# An antibody Fv against a bacterial acyl carrier protein

Target, acyl carrier protein from a Gemmatimonadales bacterium: MGDESRISSRVRQLLAQVLDVPPDSIGPGFSADSTGGWTSLNHLMLVSQLESEFEVVFSNQEIGELTSFTAIIEALGRRLDAGT

Starting Fv, numbered sequentially along each chain: VH: DVQLQESGPSLVKPSQTLSLTCSVTGDSVSSGNWSWIRKFPGNRLEYMGYVLLRGRTDYNPSLKSRISITRDTSKNQYYLDLNSVTTEDTATYYCANVKGQYWGQGTLVTVSA VL: DIVLTQSPATLSVTPGNSVSLSCRASQSVRNNLHWYQQKSHESPRLLIKAASTLESGIPSRFSGSGSGTDFTLSINSVETEDFGMYFCQQERSLPPTFGGGTKLEIK

The predicted pose of the binder on its target:
Amino acid sequence: MGDESRISSRVRQLLAQVLDVPPDSIGPGFSADSTGGWTSLNHLMLVSQLESEFEVVFSNQEIGELTSFTAIIEALGRRLDAGT
Amino acid sequence: DVQLQESGPSLVKPSQTLSLTCSVTGDSVSSGNWSWIRKFPGNRLEYMGYVLLRGRTDYNPSLKSRISITRDTSKNQYYLDLNSVTTEDTATYYCANVKGQYWGQGTLVTVSA
Amino acid sequence: DIVLTQSPATLSVTPGNSVSLSCRASQSVRNNLHWYQQKSHESPRLLIKAASTLESGIPSRFSGSGSGTDFTLSINSVETEDFGMYFCQQERSLPPTFGGGTKLEIK
């Protein structure tokens, strides 16, 4: 109940919305390789939504690395800890 | 009830810039992801490019030096500019959301001297 | 770019019969393939997303199958409103590309 971070919860919701999947299907192994709905266009849409939701700007290199639930959470965690 | 509608000239001369507007109702242009697609004579469809949340764009490499997609959130519109057109750019132009769920009615643009 | 080849180019059918339309990709697109219908003087309409998922509001006589490089759109018991063009589209790789279309016409 209180263990999931606000970052994790918001990322799960964004992934579910953009990829049109149930939030409950998104766990630590969820990745672009494990789901067919993570198309190239959906990836760019997801990155844009993450930037808007968390008020960050990812570099082109970072965009290529945001390909799993855990990778996204880790990248956001680093940015929000450093920039807030 | 998301609705899209294209507007702009139906005739453009070679070497000019083709400029089209897509008016969006039922959703905010700033909260969605929007694209331009064209259909050539002979039924060939081509994805031209898109504008995403916060204004991020990406373009078909075949058009990249000639295309610009922009938006105006205050007018709830997004735009296509295609520079240096030739007769090969004659097509029906559609605006659509990126997921392909909502399309405008299409506007035929003829490029002719 | 990924090339999508649709066959046949034209398919003539009597209403009530069933048909299958083929789309073949030049390289694997996994299940990132979508099907659109376009009737005369209308805009494209999304029918099937992700190879087999029916879009909301689309009649259940439409179905999609396949993965990788070979895909099929099936229409069970064609109705008169089904005549028109059908396009497949991939978005596994950028830029998204469309097939050349299959025209479904009345026999």

All structures and outcomes here come from computational prediction, not from measurement.

## Contacts around target Leu41 to Ser52

Design 1. What follows from changing heavy-chain tyrosine 50 to histidine, leucine 53 to asparagine and valine 98 to threonine, plus light-chain arginine 92 to lysine? Tyr50 touches target Leu41 and Leu44, Leu53 meets Ser48 and Gln49, and Val98 meets Leu41 and Met45. Arg92's backbone hydrogen-bonds to target Ser40.

Result: The predicted effect is negative, with no reliable pose. Making several hydrophobic contacts more polar may be the cause.

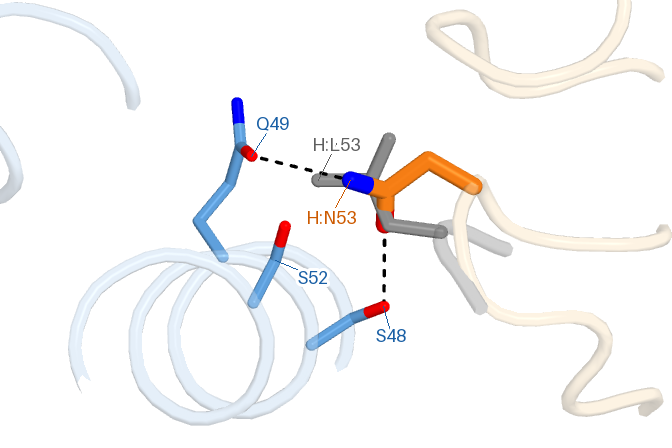
Heavy-chain leucine 53 to asparagine near target Ser48, Gln49 and Ser52, with the old side chain gray, the new orange and the target blue. These views use one predicted model apiece and draw its polar contacts as dashes; a bond that most other predictions lack is treated as absent in the text.

Design 2. What about heavy-chain leucine 53 to glutamate with light-chain leucine 94 to phenylalanine? Leu53 rests against target Ser48 and Gln49, Leu94 against Ser40 and Leu41.

Result: The pair is predicted to be very damaging, and docking becomes uncertain. Glutamate may bury a charge, or the ring may not fit.

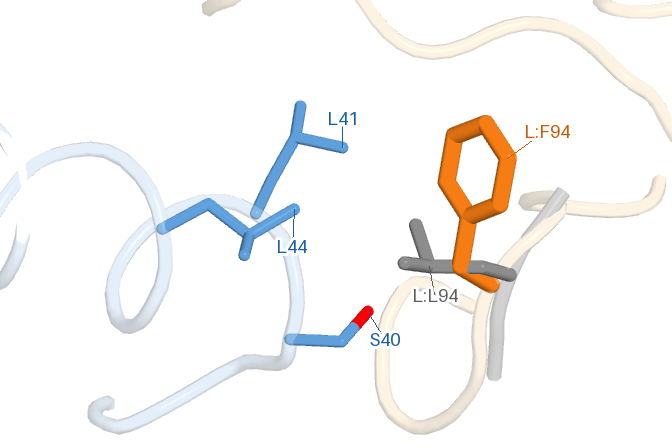
Light-chain leucine 94 to phenylalanine beside target Ser40, Leu41 and Leu44.

Design 3. How do heavy-chain arginine 54 to lysine and light-chain glutamate 91 to aspartate fare? Arg54 touches target Glu51 and Ser52. Glu91 touches target Thr39 and Leu41 and shares a backbone hydrogen bond with Ser40.

Result: They are predicted to be very harmful, leaving no dependable pose. Both charges are preserved, so reach and shape probably matter.

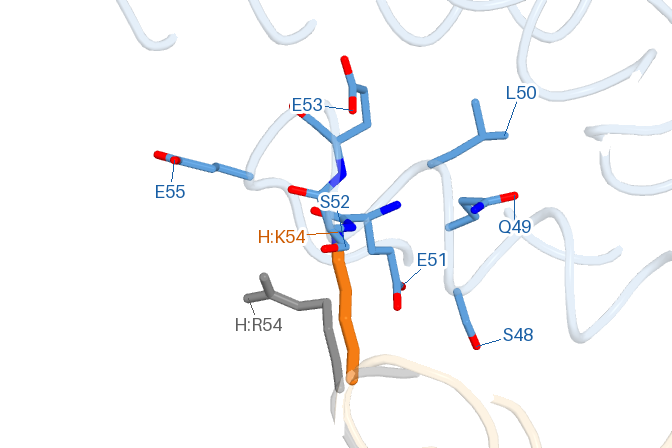
Heavy-chain arginine 54 to lysine, overlaid on the earlier pose near target Glu51 and Ser52.

## Contacts near target Val18 and Asp33 to Ser40

Design 4. What happens with heavy-chain lysine 99 to tryptophan, plus light-chain asparagine 32 to threonine, glutamate 91 to tryptophan and arginine 92 to lysine? Lys99 hydrogen-bonds to target Val18's backbone and touches Met45. Asn32 and Glu91 meet target Thr39, and Arg92's backbone binds Ser40.

Result: The predicted effect is strongly negative, and placement is unresolved. The tryptophans may crowd the interface.

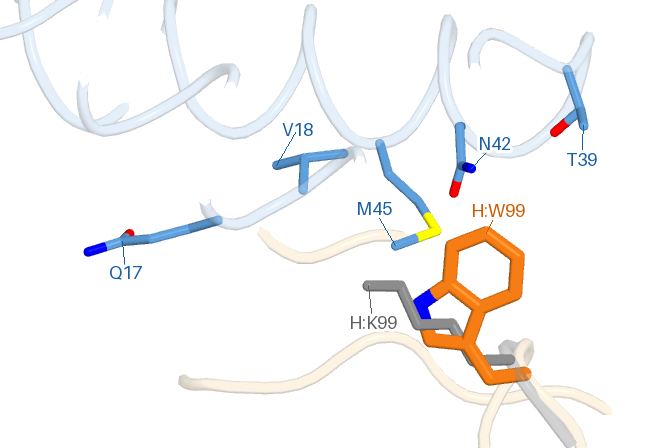
Heavy-chain lysine 99 to tryptophan, superimposed on the earlier pose near target Val18, Asn42 and Met45.

Design 5. And heavy-chain lysine 99 to histidine, with light-chain arginine 30 to tyrosine, arginine 92 to leucine and serine 93 to leucine? Lys99 reaches target Val18 and Met45, Arg30 forms a salt bridge with Asp33, Arg92 binds Ser40, and Ser93 grazes it.

Result: This set is predicted to be harmful and yields no trustworthy pose. Losing long, positive side chains may hurt against this acidic target.

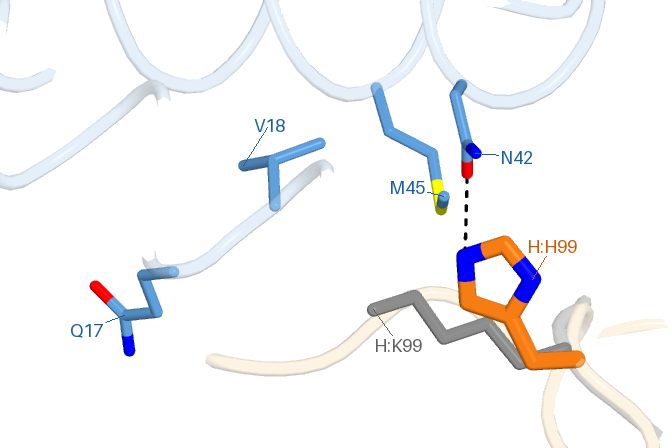
Heavy-chain lysine 99 to histidine near target Val18, Asn42 and Met45.

## The face formed by target Leu44, Met45 and Gln49

Design 6. What do heavy-chain tyrosine 50 to glutamine and leucine 53 to phenylalanine do? Tyr50 covers target Leu41 and Leu44, while Leu53 lies against Ser48 and Gln49.

Result: They are predicted to be severely damaging, with no convincing pose. Phenylalanine may fit poorly against the helix, though glutamine could also be responsible.

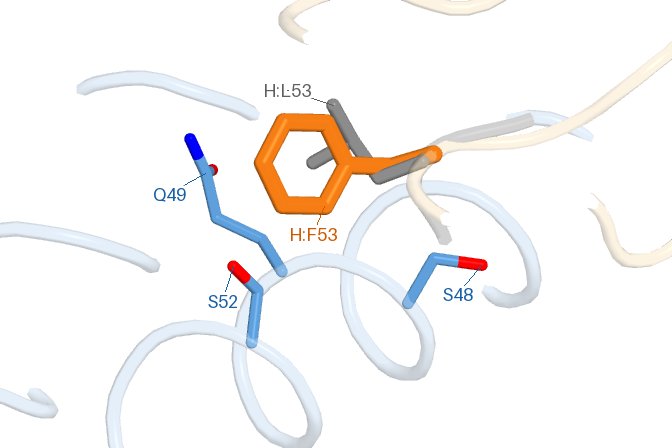
Heavy-chain leucine 53 to phenylalanine, placed on the earlier pose by target Ser48, Gln49 and Ser52.

Design 7. What comes of heavy-chain asparagine 33 to histidine and aspartate 58 to tyrosine, with light-chain arginine 92 to methionine and serine 93 to aspartate? Asn33 touches target Met45, and Asp58 has no stable contact. Arg92's backbone binds target Ser40, which Ser93 brushes.

Result: The combination is predicted to be advantageous and becomes the best design so far. His33 keeps target Met45 and adds a hydrogen bond to Gln49. Met92 only skims target Thr39 and Ser40, Tyr58 and Asp93 make no lasting contact, and the bonds to target Val18 and Asp33 disappear. Histidine's ability to both pack and hydrogen-bond may explain the gain, but it is not isolated.

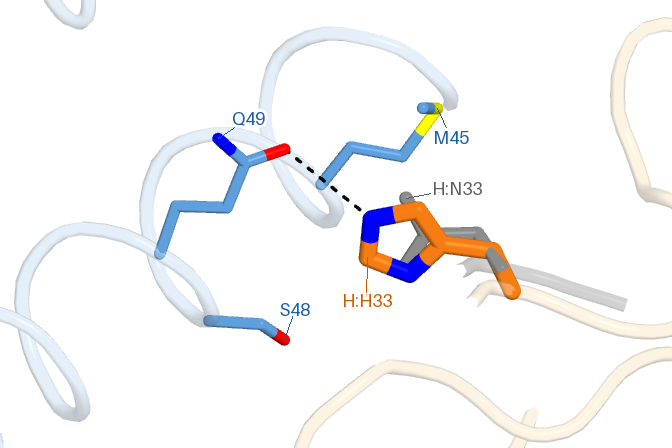
Heavy-chain asparagine 33 to histidine beside target Met45, Ser48 and Gln49.

Design 8. How about heavy-chain tyrosine 50 to serine with light-chain leucine 33 to valine? Tyr50 contacts target Leu41 and Leu44, while Leu33 has no regular target partner.

Result: The predicted effect is positive, and both replacements are carried forward. Neither new residue holds a target contact. However, heavy-chain His33 now hydrogen-bonds to target Ser48 and packs against Gln49, and Tyr58 reaches Leu44, although Leu52 loses Met45. Serine, smaller than the histidine and glutamine tried here, may let its neighbours settle closer.

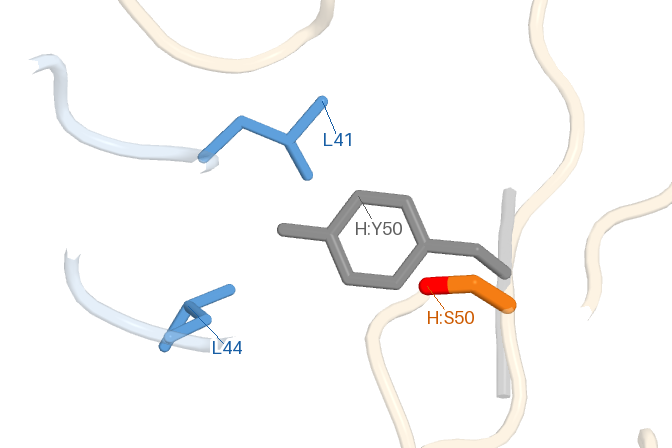
Heavy-chain tyrosine 50 to serine near target Leu41 and Leu44.

## Target Leu41, Ser48 and Glu51

Design 9. What follows from heavy-chain histidine 33 to methionine, leucine 53 to alanine and arginine 56 to isoleucine, plus light-chain leucine 94 to tyrosine? His33 binds target Ser48, and Leu53 spans Ser48, Gln49 and Ser52. Arg56 pairs with target Glu51 and hydrogen-bonds to Phe58's backbone. Leu94 touches target Ser40, Leu41 and Leu44.

Result: These are predicted to be very harmful, and no clear pose emerges. Methionine and isoleucine presumably cannot replace the polar bonds.

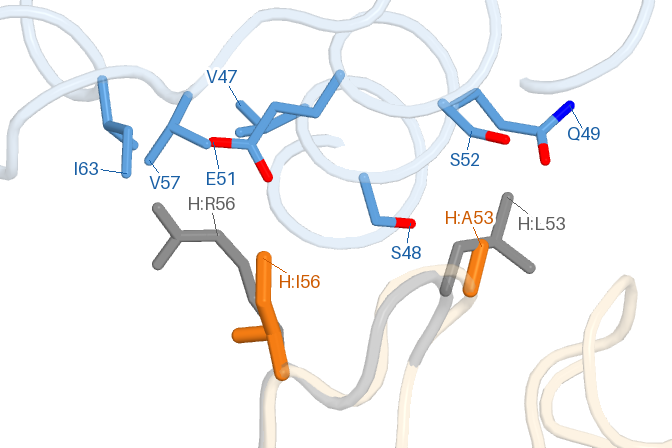
Heavy-chain arginine 56 to isoleucine and leucine 53 to alanine, overlaid on the earlier pose near target Ser48 and Glu51.

Design 10. What about heavy-chain histidine 33 to serine with light-chain glutamate 91 to tryptophan? His33 engages target Met45, Ser48 and Gln49. Glu91 touches target Thr39 and Leu41, its backbone bonding to Thr39.

Result: A strongly negative effect is predicted, with uncertain docking. Serine may leave a gap, and position 91 may accept neither larger nor shorter side chains.

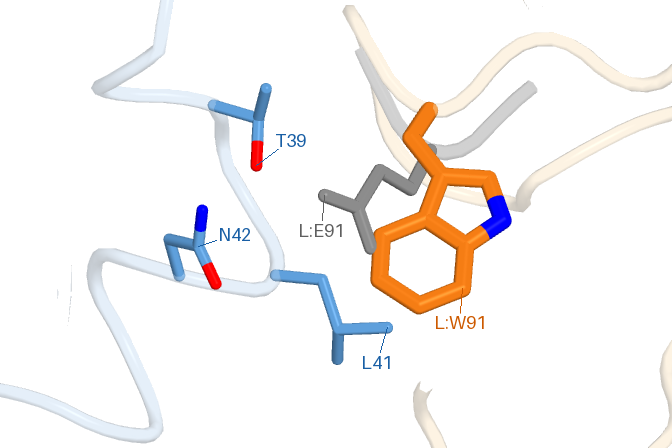
Light-chain glutamate 91 to tryptophan near target Thr39, Leu41 and Asn42.

Design 11. How do heavy-chain valine 98 to aspartate and light-chain aspartate 93 to valine fare? Val98 sits against target Leu41 and Met45, while Asp93 grazes Ser40.

Result: The pair is predicted to be highly damaging and has no reliable placement. As with threonine earlier, polarity at 98 probably suits this hydrophobic patch poorly.

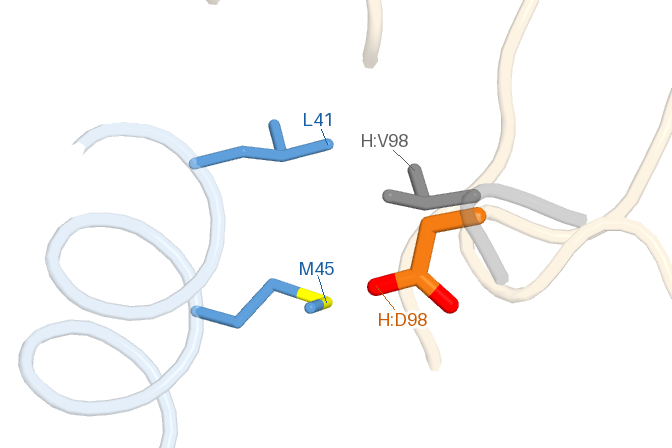
Heavy-chain valine 98 to aspartate, set on the earlier pose by target Leu41 and Met45.

Design 12. And heavy-chain leucine 53 to alanine with arginine 56 to lysine? Leu53 covers target Ser48, Gln49 and Ser52, and Arg56 binds Glu51 and Phe58's backbone.

Result: The predicted effect is sharply negative, leaving the pose in doubt. Alanine offers little packing surface, and lysine may not bridge both of arginine's partners.

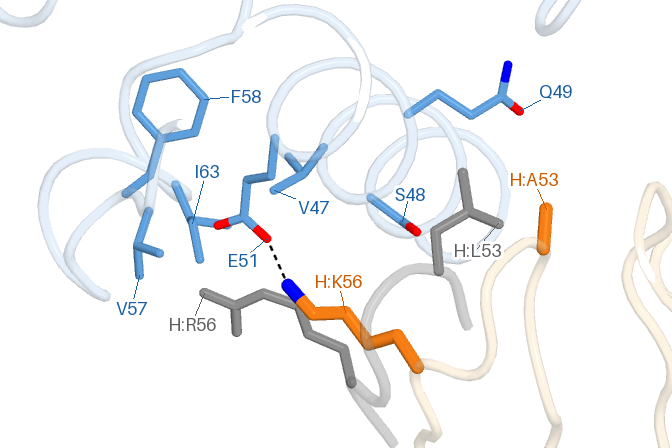
Heavy-chain arginine 56 to lysine and leucine 53 to alanine near target Ser48, Glu51 and Phe58.

Design 13. What happens with heavy-chain histidine 33 to phenylalanine and leucine 52 to lysine? His33 hydrogen-bonds to target Ser48, and Leu52 touches Leu44 and Ser48.

Result: This is predicted to be very harmful. Phe33 touches target Met45, Ser48 and Gln49 but cannot hydrogen-bond, and Lys52 merely brushes Ser48. Heavy-chain Leu53 and Arg54 also lose contacts, suggesting that their loop loosens.

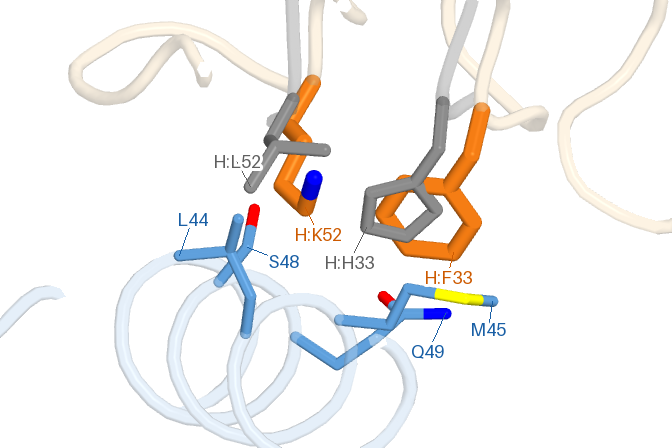
Heavy-chain histidine 33 to phenylalanine and leucine 52 to lysine beside target Leu44, Met45, Ser48 and Gln49.

## The binder's loops and their neighbours

Design 14. What do heavy-chain glycine 100 to leucine and glutamine 101 to asparagine do? Neither old residue consistently touches the target.

Result: They are predicted to be helpful and join the best design so far. Neither makes steady contact, but neighbouring Lys99 gains a hydrogen bond to target Asn42. A reshaped CDR-H3 loop is a possible explanation.

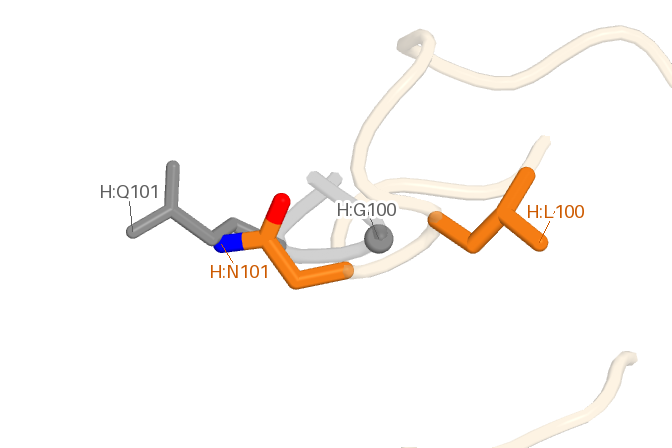
Heavy-chain glycine 100 to leucine and glutamine 101 to asparagine, with no target residue close enough to draw.

Design 15. What about heavy-chain histidine 33 to isoleucine and tyrosine 58 to aspartate, with light-chain methionine 92 to tyrosine and aspartate 93 to glycine? His33 binds target Ser48, and Tyr58 touches Leu44. Met92 meets target Thr39 and bonds to Ser40 through its backbone, while Asp93 skims Ser40.

Result: The set is predicted to be severely damaging. Ile33 packs against target Leu44 and Met45, and Asp58 still meets Leu44, but Tyr92 and Gly93 only graze Ser40. Lost hydrogen bonds to target Ser40 and Ser48 probably outweigh the packing gained elsewhere.

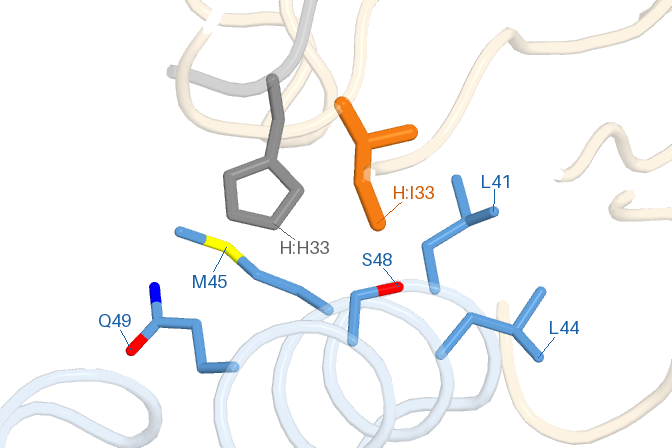
Heavy-chain histidine 33 to isoleucine near target Leu44, Met45, Ser48 and Gln49.

Design 16. What comes of heavy-chain histidine 33 to tyrosine and asparagine 101 to glutamine, with light-chain arginine 30 to glycine and methionine 92 to phenylalanine? His33 binds target Ser48, and Asn101 lacks stable contacts. Arg30 hydrogen-bonds to the backbone of target Ala32, Thr35 and Gly36, and Met92 engages Thr39 and Ser40.

Result: The predicted effect is strongly negative. Tyr33 keeps target Met45 and bonds to Gln49 instead of Ser48. Phe92 retains Ser40 but loses Thr39, and Gly30 and Gln101 hold no contacts. Losing Arg30's grip on the target loop plausibly contributes.

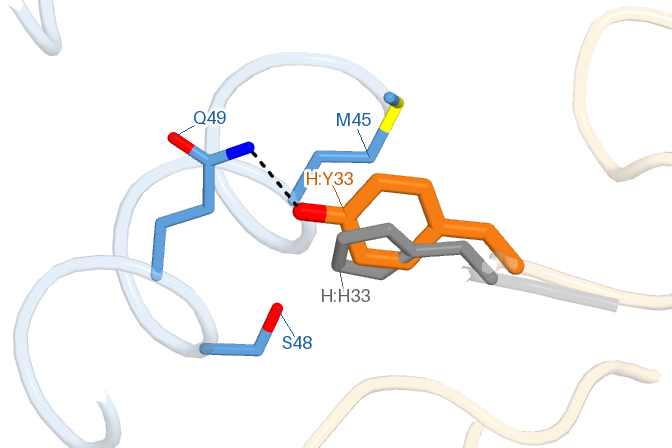
Heavy-chain histidine 33 to tyrosine beside target Met45, Ser48 and Gln49.

## The whole interface

Design 14, which carries the replacements from designs 7 and 8, is the overall best and is predicted to be far better than the start: VH: DVQLQESGPSLVKPSQTLSLTCSVTGDSVSSGHWSWIRKFPGNRLEYMGSVLLRGRTYYNPSLKSRISITRDTSKNQYYLDLNSVTTEDTATYYCANVKLNYWGQGTLVTVSA VL: DIVLTQSPATLSVTPGNSVSLSCRASQSVRNNVHWYQQKSHESPRLLIKAASTLESGIPSRFSGSGSGTDFTLSINSVETEDFGMYFCQQEMDLPPTFGGGTKLEIK

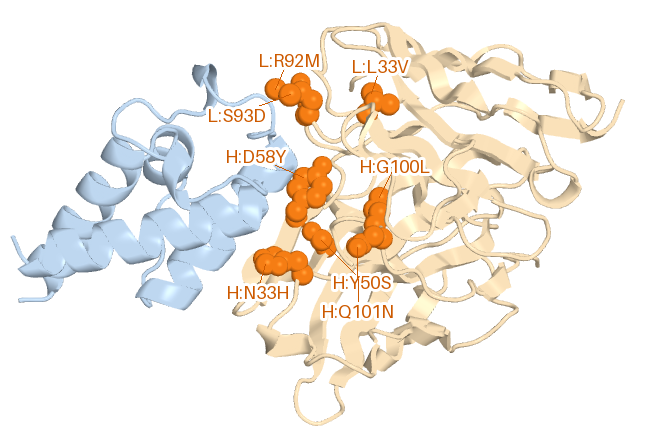
The final complex, with the target pale blue, the binder pale orange and side chains that differ from the start as orange spheres.

Replacements always came in groups, so individual preferences are inferences. The predictions favor moderately sized hydrophobic side chains over target Leu41, Leu44 and Met45: heavy-chain Leu52 and Val98 and light-chain Leu94, with heavy-chain Tyr58 alongside a small Ser50. At target Ser48 and Gln49, they favor heavy-chain His33, which both packs and hydrogen-bonds, together with Leu53.

Around this core, they favor long, positive side chains: heavy-chain Arg54 at target Ser52, Arg56 at Glu51 and Lys99 at Asn42, and light-chain Arg30 along the loop backbone. Light-chain Asn32, Glu91 and Met92 supply packing and hydrogen bonds across target Gly36, Thr39 and Ser40.

The predictions argue against charge at heavy-chain 52, 53 or 98, large rings at light-chain 91 or 94, replacing heavy-chain His33, and assuming that a same-charge replacement is harmless.